# Fitting a nanobody to a loop-rich site on a Deinococcus cupin

A site built largely of loops poses an awkward chemical problem. Its exposed backbone groups need hydrogen-bond partners once water is displaced, its nonpolar side chains offer only small patches to cover, and charges lie between them. A cupin domain-containing protein from Deinococcus presented such a site to a 126-residue nanobody (VHH). Every structure and every effect on binding described here was predicted by a model, and none was measured.

Target sequence: MSIKTELSPVHLLELAAQASELPWQHVASHGADHRVRLSVTHGAGVWHHHPNTSETFVVLEGTLHLEFEAGPAVTLKAGDLLCVPQGVVHRSRSEERCVSLSVETLAPEVVLEPHLETHLEDNI

Starting nanobody: EVQLQASGGGLVQAGGSLRLSCAASGRTFRTAVIAWFRQAPGKEREFVTAIGWYEQETSYTDSVKGRFTISRDNAKNTVYLEMNSLKPEDTAVYYCATSRRYNINGASQPERYEYWGQGTQVTVSS

This is the structural model for those sequences.
């Protein structure tokens, strides 16, 4: 008896449409050494970095702004990709609903940078 | 300085339910993870469950899966632990802990947590 592997696509935009409350995240796929995380967001994320992985952003719908502690913000439209290197402090922001992927290691570590948050942004 | 306050413990009969709360005091805090640990008399402190802030991932120890649910209310800076179908072996002091650093593979390791709350006693009678 042999074990047969069946492969099926993940329908990312159909999954994203299931998001009822934002922000919404779902690990859509696991590889041997990486995962693909689907996000649906509206508004600003928090300042943070990942000491053990880069994070490659791919925008599927809408517009994502990536802000950095050092350097200018980068705007990603649908179809755009940007790799944020390991250890780079950043946050995301979208004025409207945005659907994006993050490609990252299997168990990413998240380190928050609360000193970069303003008073109004400290989870008010 | 961040202080965590665990509350909601008490005495309940087996099969009953309780909801624990973990709230931050002081200035607004940010955390990447909040976890519940418990310690029964004469035993080591053990991991119960954790919830991540940014990715909203949850993790549960096997003995509580399906019975306990962790949730987060960001508007109140509070994490809840809903405990259902309680058993006498759930009797323990329950502690909440938090860290600005989160990795799902390390969520069960108490050494990873920067701040610990005072415990709340949960007693489940037969």
């Amino acid at each position: 008896m042999s074990i047969k592997t069946e492969l099926s696509p993940v329908h990312l935009l159909e999954l994203a449409a299931q998001a009822s409350e934002l922000p919404w995240q779902h690990v859509a796929s696991h590889g041997a050494d990486h995962r693909v995380r689907l996000s649906v967001t509206h508004g600003a994320g928090v300042w943070h970095h990942h000491p053990n992985t880069s994070e490659t952003f791919v925008v599927l719908e809408g517009t994502l702004h990536l802000e950095f502690e050092a350097g200018p913000a980068v705007t990603l439209k649908a179809g755009d990709l940007l790799c944020v290197p390991q250890g780079v402090v950043h946050r995301s922001r979208s004025e409207e609903r945005c659907v994006s992927l993050s490609v990252e290691t299997l168990a990413p570590e998240v380190v928050l940078e609360p000193h970069l948050e303003t008073h109004l942004e400290d989870n008010i | 300085e961040v202080q965590l306050q665990a509350s909601g413990g008490g005495l309940v009969q087996a099969g009953g339910s309780l909801r624990l709360s973990c709230a931050a005091s002081g200035r607004t805090f940010r955390t990447a993870v909040i976890a519940w640990f418990r310690q029964a008399p004469g035993k080591e402190r053990e991991f119960v469950t954790a919830i991540g802030w940014y990715e909203q991932e949850t993790s549960y120890t096997d003995s509580v899966k399906g019975r306990f649910t962790i949730s987060r209310d960001n508007a109140k800076n509070t994490v809840y632990l809903e405990m259902n179908s309680l058993k006498p072996e759930d009797t323990a002091v329950y502690y909440c802990a938090t860290s600005r650093r989160y990795n799902i593979n390390g969520a069960s390791q108490p050494e990873r947590y920067e701040y610990w709350g005072q415990g709340t006693q949960v007693t489940v009678s037969s």

Residues were numbered sequentially along each chain, without an antibody numbering scheme. At the start, the nanobody's third binding loop, CDR3, ran along the target from Ala107 to Pro114. CDR1 touched the target's Val46, Leu112 and C-terminal tail, while CDR2 reached Val46 and Arg35. Each trial applied one or two swaps to the template, meaning the best design so far. All swaps were in the binder.

## The loops around the target's Ala107–Pro114 segment

In trial 1, Tyr54→Gly scored far below the template. This CDR2 tyrosine had only grazed the target's Gln25, yet without it the model could not place the nanobody reliably. So faint a contact did not explain the loss. Glycine may have loosened the loop by removing bulk and freeing the backbone.

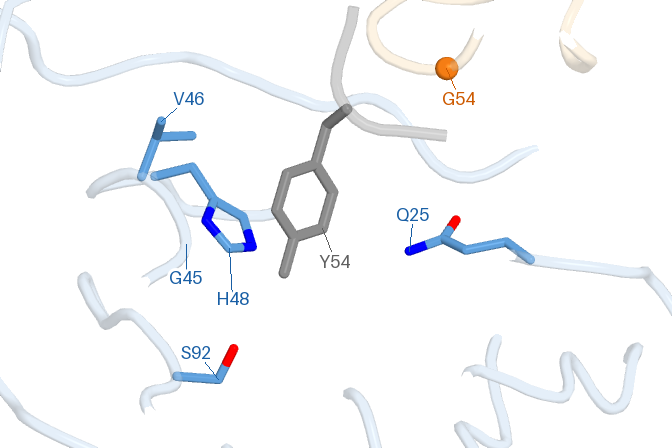
Tyr54→Gly near the target's Gln25, Val46 and His48, with the variant laid onto the earlier pose, the old side chain gray, the new one orange and target residues blue. Only one of the repeated predictions is pictured each time, with dashes for its possible hydrogen bonds; the text follows the consensus of the predictions, so the two can differ.

Asn103→Val, in trial 2, also fell far below the template. The CDR3 asparagine had hydrogen-bonded to the backbone of the target's Ala107 and rested against Glu109, whereas the variant had no dependable binding geometry. Valine's side chain cannot form hydrogen bonds, so it probably left that backbone group without a partner.

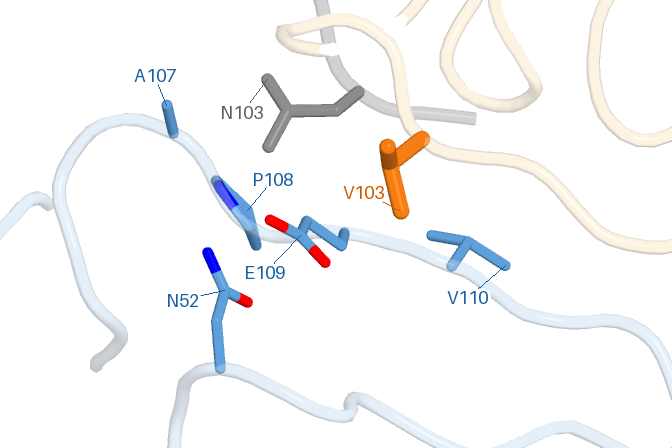
Asn103→Val beside the target's Ala107, Pro108 and Glu109.

Trial 3 introduced Arg100→Val, which scored far below the template. Arg100, in CDR3, had formed a backbone-to-backbone hydrogen bond with the target's Leu112 and lain against Pro114. With valine, the placement became uncertain. Since valine could in principle keep that backbone bond, the arginine's long side chain seemed to matter in its own right.

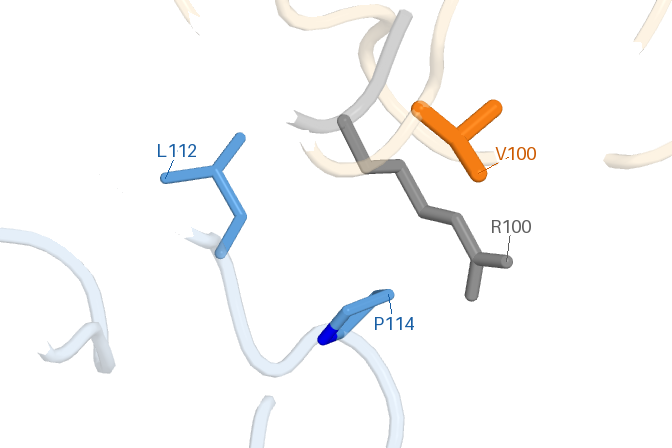
Arg100→Val beside the target's Leu112 and Pro114.

With Arg100→Pro in trial 4, the design again landed far below the template. No credible arrangement replaced the contacts with the target's Leu112 and Pro114. Like valine, proline lacks arginine's reach and charge, and its rigid ring and missing amide hydrogen may also have hindered backbone pairing.

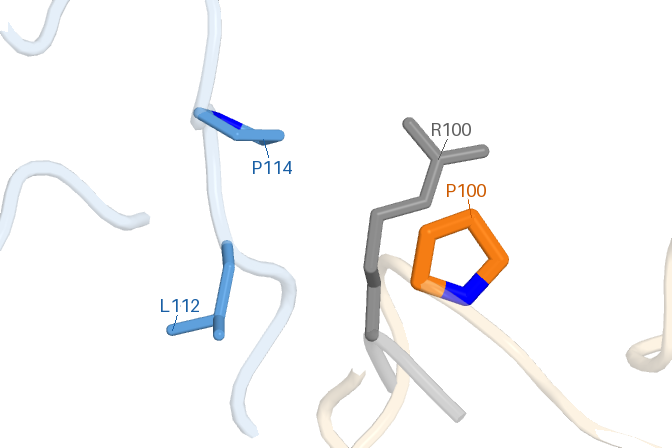
Arg100→Pro beside the target's Leu112 and Pro114.

Trial 5 combined Ala32→Val with Arg101→Tyr and scored far below the template. Ala32 in CDR1 had sat against the target's Leu112, and Arg101 in CDR3 had formed a salt bridge with Glu109 while touching Val111. The variant could not be positioned with confidence. Crowding at Leu112 or loss of the charge pair could have been responsible, but the trial did not separate them. The starting design remained the template.

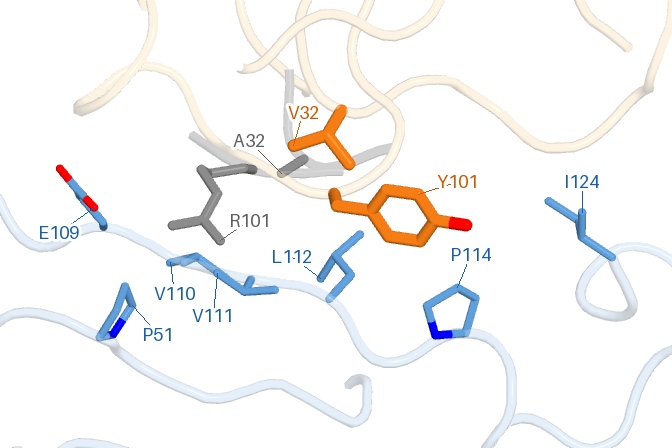
Ala32→Val and Arg101→Tyr near the target's Glu109, Val111 and Leu112.

## CDR1 and the helix at the target's Pro114

The pair Arg30→Ala and Gln56→Asp, in trial 6, scored above the template and replaced it. The nanobody settled into a different position. Arg30 had leaned on the target's Val46, whereas Ala30 met Pro114. In CDR2, Gln56 had just brushed the target's Pro23, whereas Asp56 touched His26 and hydrogen-bonded to the backbone of Val27. The binder's Phe29 also reached the target's Glu117, and its Thr28 left Asp122. A methyl group suits a proline ring, and a carboxylate suits a backbone amide, so either swap could have helped.

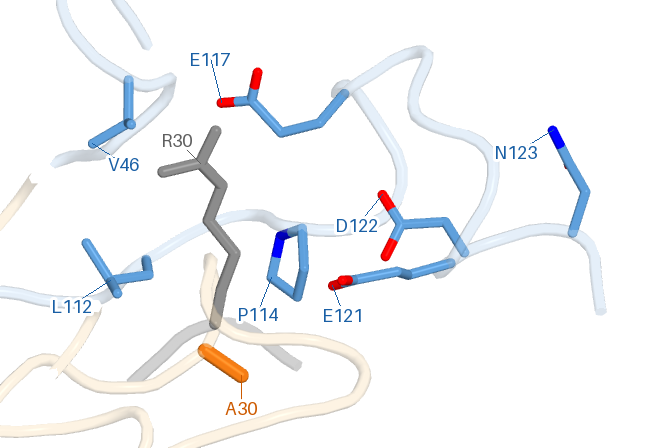
Arg30→Ala among the target's Val46, Leu112, Pro114 and Glu117.

In trial 7, Phe29→Ser scored above the template and was carried forward. Phenylalanine had touched the target's Val46 and Glu117, while serine kept only Glu117. The binder's Tyr54 now reached the target's Leu112, and its Glu55 formed a salt bridge with Arg37, though close to the similarly charged Glu104. The binder's Asp56 lost its contact with His26. Removing the bulky ring apparently let neighboring loops seat themselves better.

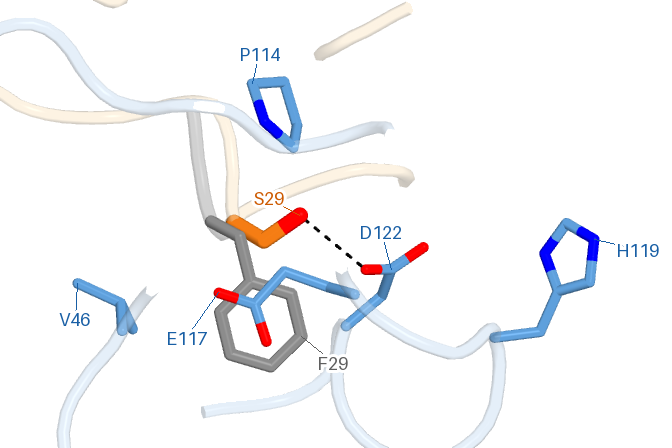
Phe29→Ser near the target's Val46, Pro114 and Glu117.

Thr31→Ile lifted trial 8 above the template, and this variant took its place. Both residues made only glancing contact with the target's Leu112, so the contacts left the gain unexplained. The more nonpolar side chain may have suited that neighborhood or steadied CDR1.

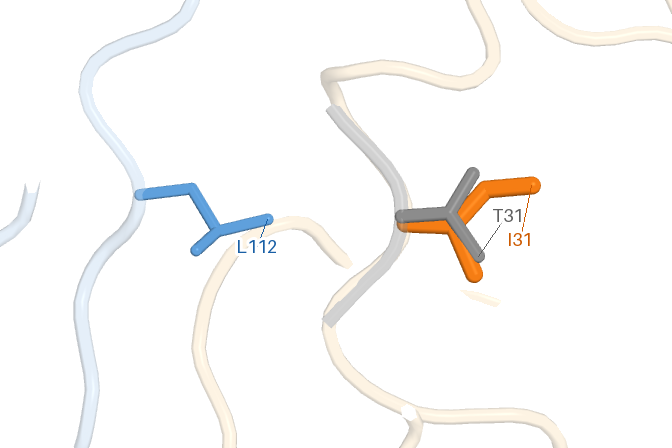
Thr31→Ile beside the target's Leu112.

## CDR2 and the flanking loops

Trial 9, with Glu55→Phe and Asn103→Thr, scored about level with the template and was not kept. Glu55, by then paired with the target's Arg35, gave way to a ring lying against Gln25 and Val110. Thr103 preserved both the hydrogen bond to the target's Ala107 backbone and the contact with Glu109. The binder's Arg101 regained its salt bridge to Glu109, which had lapsed in the template. Threonine resembles valine in shape but carries a hydroxyl, so the contrast with trial 2 suggested that position 103 needed a hydrogen-bonding group.

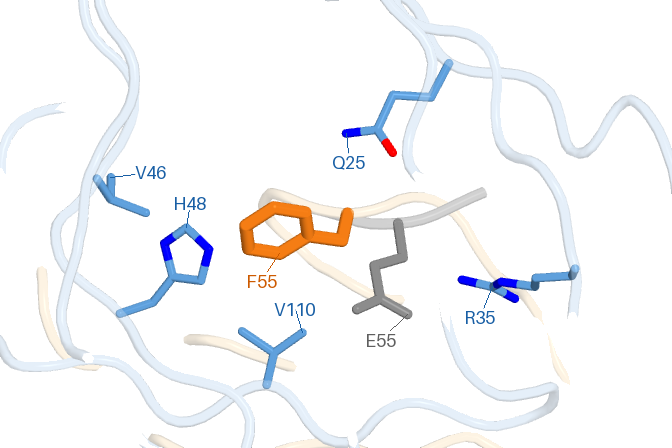
Glu55→Phe near the target's Gln25, Arg35 and Val110.

Ser29→Ile together with Ile31→Val put trial 10 far below the template. Ser29 had lightly touched the target's Leu112, Pro114 and Glu117, but Ile29 held no lasting contact. Val31 skimmed Leu112 much as isoleucine had. The binder's Arg27 lost the target's Pro114, and its Arg100 lost a hydrogen bond to the Leu112 backbone, although the Arg101–Glu109 salt bridge returned. Bulk at position 29 was a plausible cause, though neither swap was isolated.

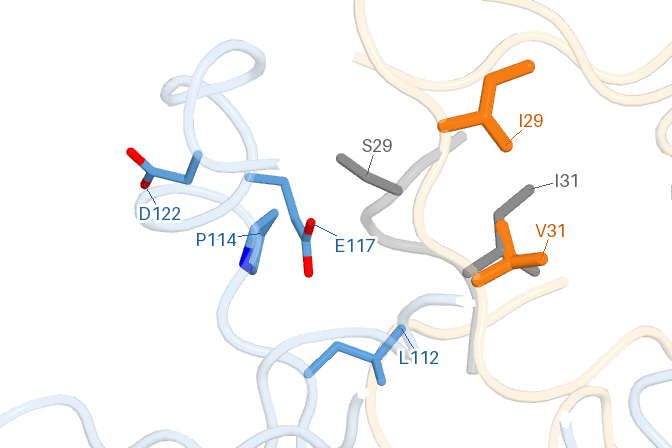
Ser29→Ile and Ile31→Val near the target's Leu112, Pro114 and Glu117.

In trial 11, Arg27→Val and Tyr54→Gly scored below the template. Arg27 in CDR1 had rested on the target's Pro114, which the shorter valine hardly reached. Gly54 retained a hydrogen bond from its backbone to the target's Gln25 but gave up the tyrosine's contacts with Val46 and Leu112. Both swaps uncovered nonpolar surface, and either could have contributed.

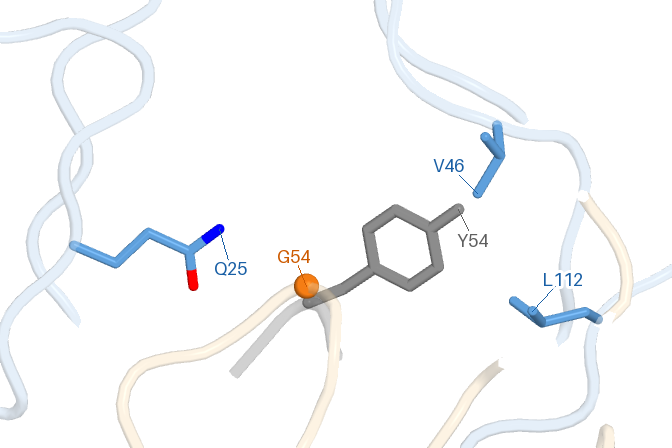
Tyr54→Gly near the target's Gln25, Val46 and Leu112.

Ile31→Val with Glu57→Lys made little difference in trial 12, and the template stood. Position 31 still only grazed the target's Leu112. In CDR2, the salt bridge from Glu57 to the target's Arg35 was replaced by two neighboring positive charges. That this was tolerated suggested the bridge contributed little, perhaps because water screened it. The tolerance of Val31 also pointed toward Ile29 as the likelier problem in trial 10.

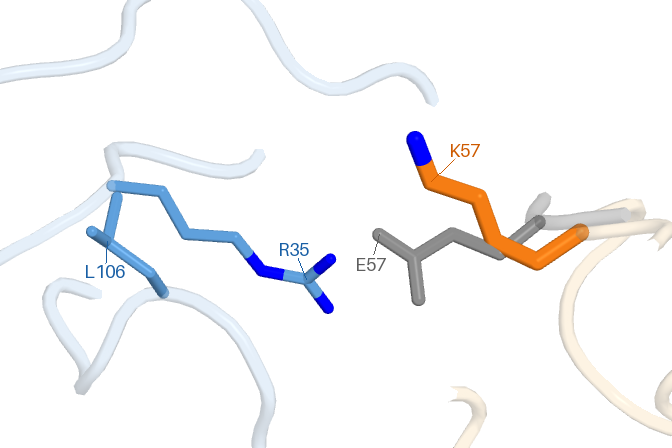
Glu57→Lys near the target's Arg35 and Leu106.

Trial 13 made the single swap Tyr54→Val and scored below the template. Valine kept the backbone hydrogen bond to the target's Gln25 but touched Val110 instead of Val46 and Leu112. The binder's Glu55 gained contact with the target's Arg37, while its Arg100 lost a hydrogen bond to the Leu112 backbone. Taken with the glycine variants, this implied that position 54 needed a large side chain, and that being nonpolar was not enough.

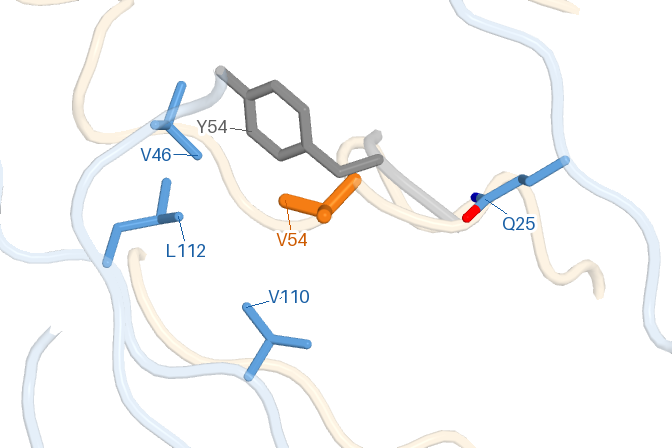
Tyr54→Val among the target's Gln25, Val46, Val110 and Leu112.

## Position 29 and the base of CDR2

Restoring the original residue with Ser29→Phe, in trial 14, took the design far below the template. Serine's light contacts gave way to a ring pressed against the target's Pro114, and the nanobody moved. The binder's Arg27 and Ala30 lost Pro114, and its Ala32 lost Leu112. In exchange, its Thr28 met the target's Leu112, and its Ile31 and Trp53 met Val46. The ring appeared to claim Pro114 at its neighbors' expense, consistent with the preference for a small residue in trial 7.

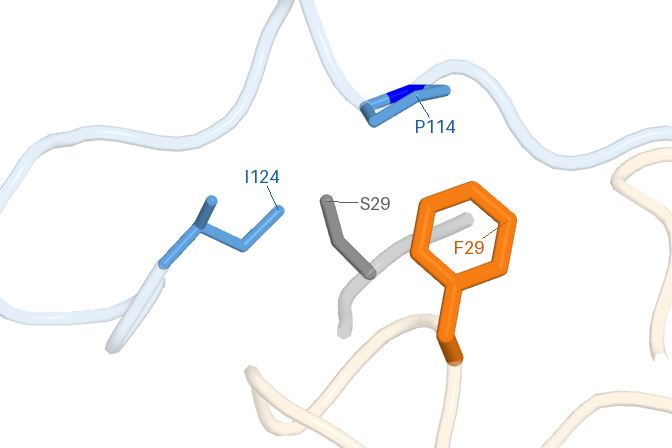
Ser29→Phe near the target's Pro114 and Ile124, with the old binder laid onto the new pose.

Trial 15 paired Ser29→Ala with Gly52→Asn, scored above the template and was adopted. Where serine had only brushed the target, Ala29 sat against Pro114. Neither glycine nor asparagine at CDR2 position 52 made steady contact, and the backbone of the binder's Tyr54 lost its hydrogen bond to the target's Gln25. Alanine plausibly added nonpolar contact without crowding, but an effect of Asn52 on loop shape could not be excluded.

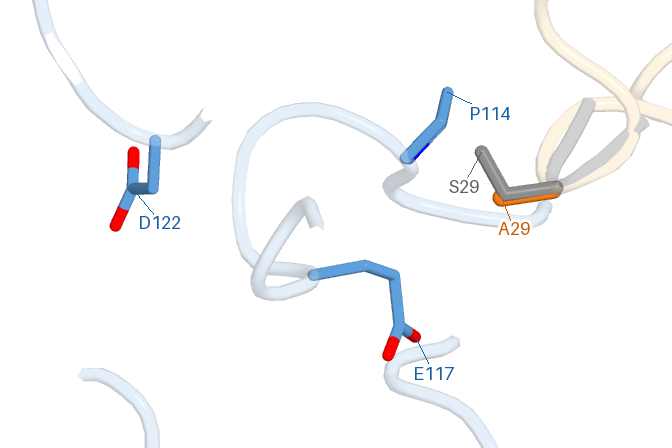
Ser29→Ala near the target's Pro114, Glu117 and Asp122.

## What the target asked of a binder

The design from trial 15 was the best overall, scoring far above the start with a confidently predicted interface. It carried Phe29→Ala, Arg30→Ala, Thr31→Ile, Gly52→Asn and Gln56→Asp.

Final nanobody: EVQLQASGGGLVQAGGSLRLSCAASGRTAAIAVIAWFRQAPGKEREFVTAINWYEDETSYTDSVKGRFTISRDNAKNTVYLEMNSLKPEDTAVYYCATSRRYNINGASQPERYEYWGQGTQVTVSS

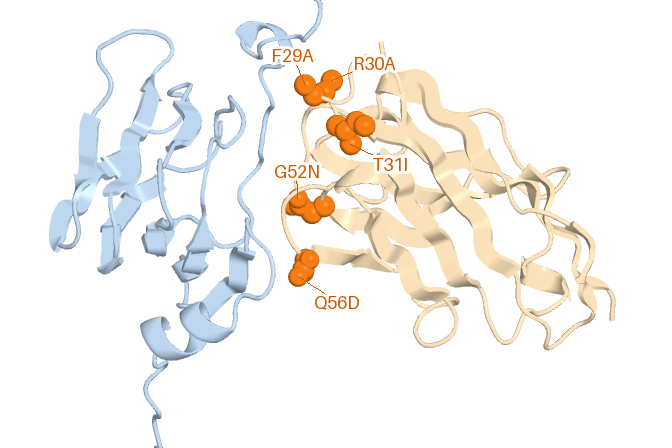
The whole final complex, with the target pale blue, the binder pale orange and side chains that differ from the start shown as orange spheres.

The predictions favored a CDR3 that followed the target's backbone. The binder's Arg100 and Tyr102 paired with the backbone of the target's Leu112 and Val110, and its Arg101 lay against Val111. Position 100 did best with arginine, and position 103 called for a hydrogen-bonding side chain, asparagine or apparently threonine, facing the target's Ala107.

Around this core, the predictions favored close nonpolar contact. Small residues at binder positions 29 and 30 shared the target's Pro114 with the long side chain of Arg27. The binder's Ala32 sat against Leu112, isoleucine or seemingly valine suited position 31, and the large ring of Tyr54 spanned the target's Val46 and Leu112. Salt bridges from positions 55 and 57 to the target's Arg35 appeared replaceable, although each was tested only alongside another swap. For predicted binding, the changes to avoid were bulk at position 29, a small residue at 54, valine or proline at 100, and loss of the polar group at 103.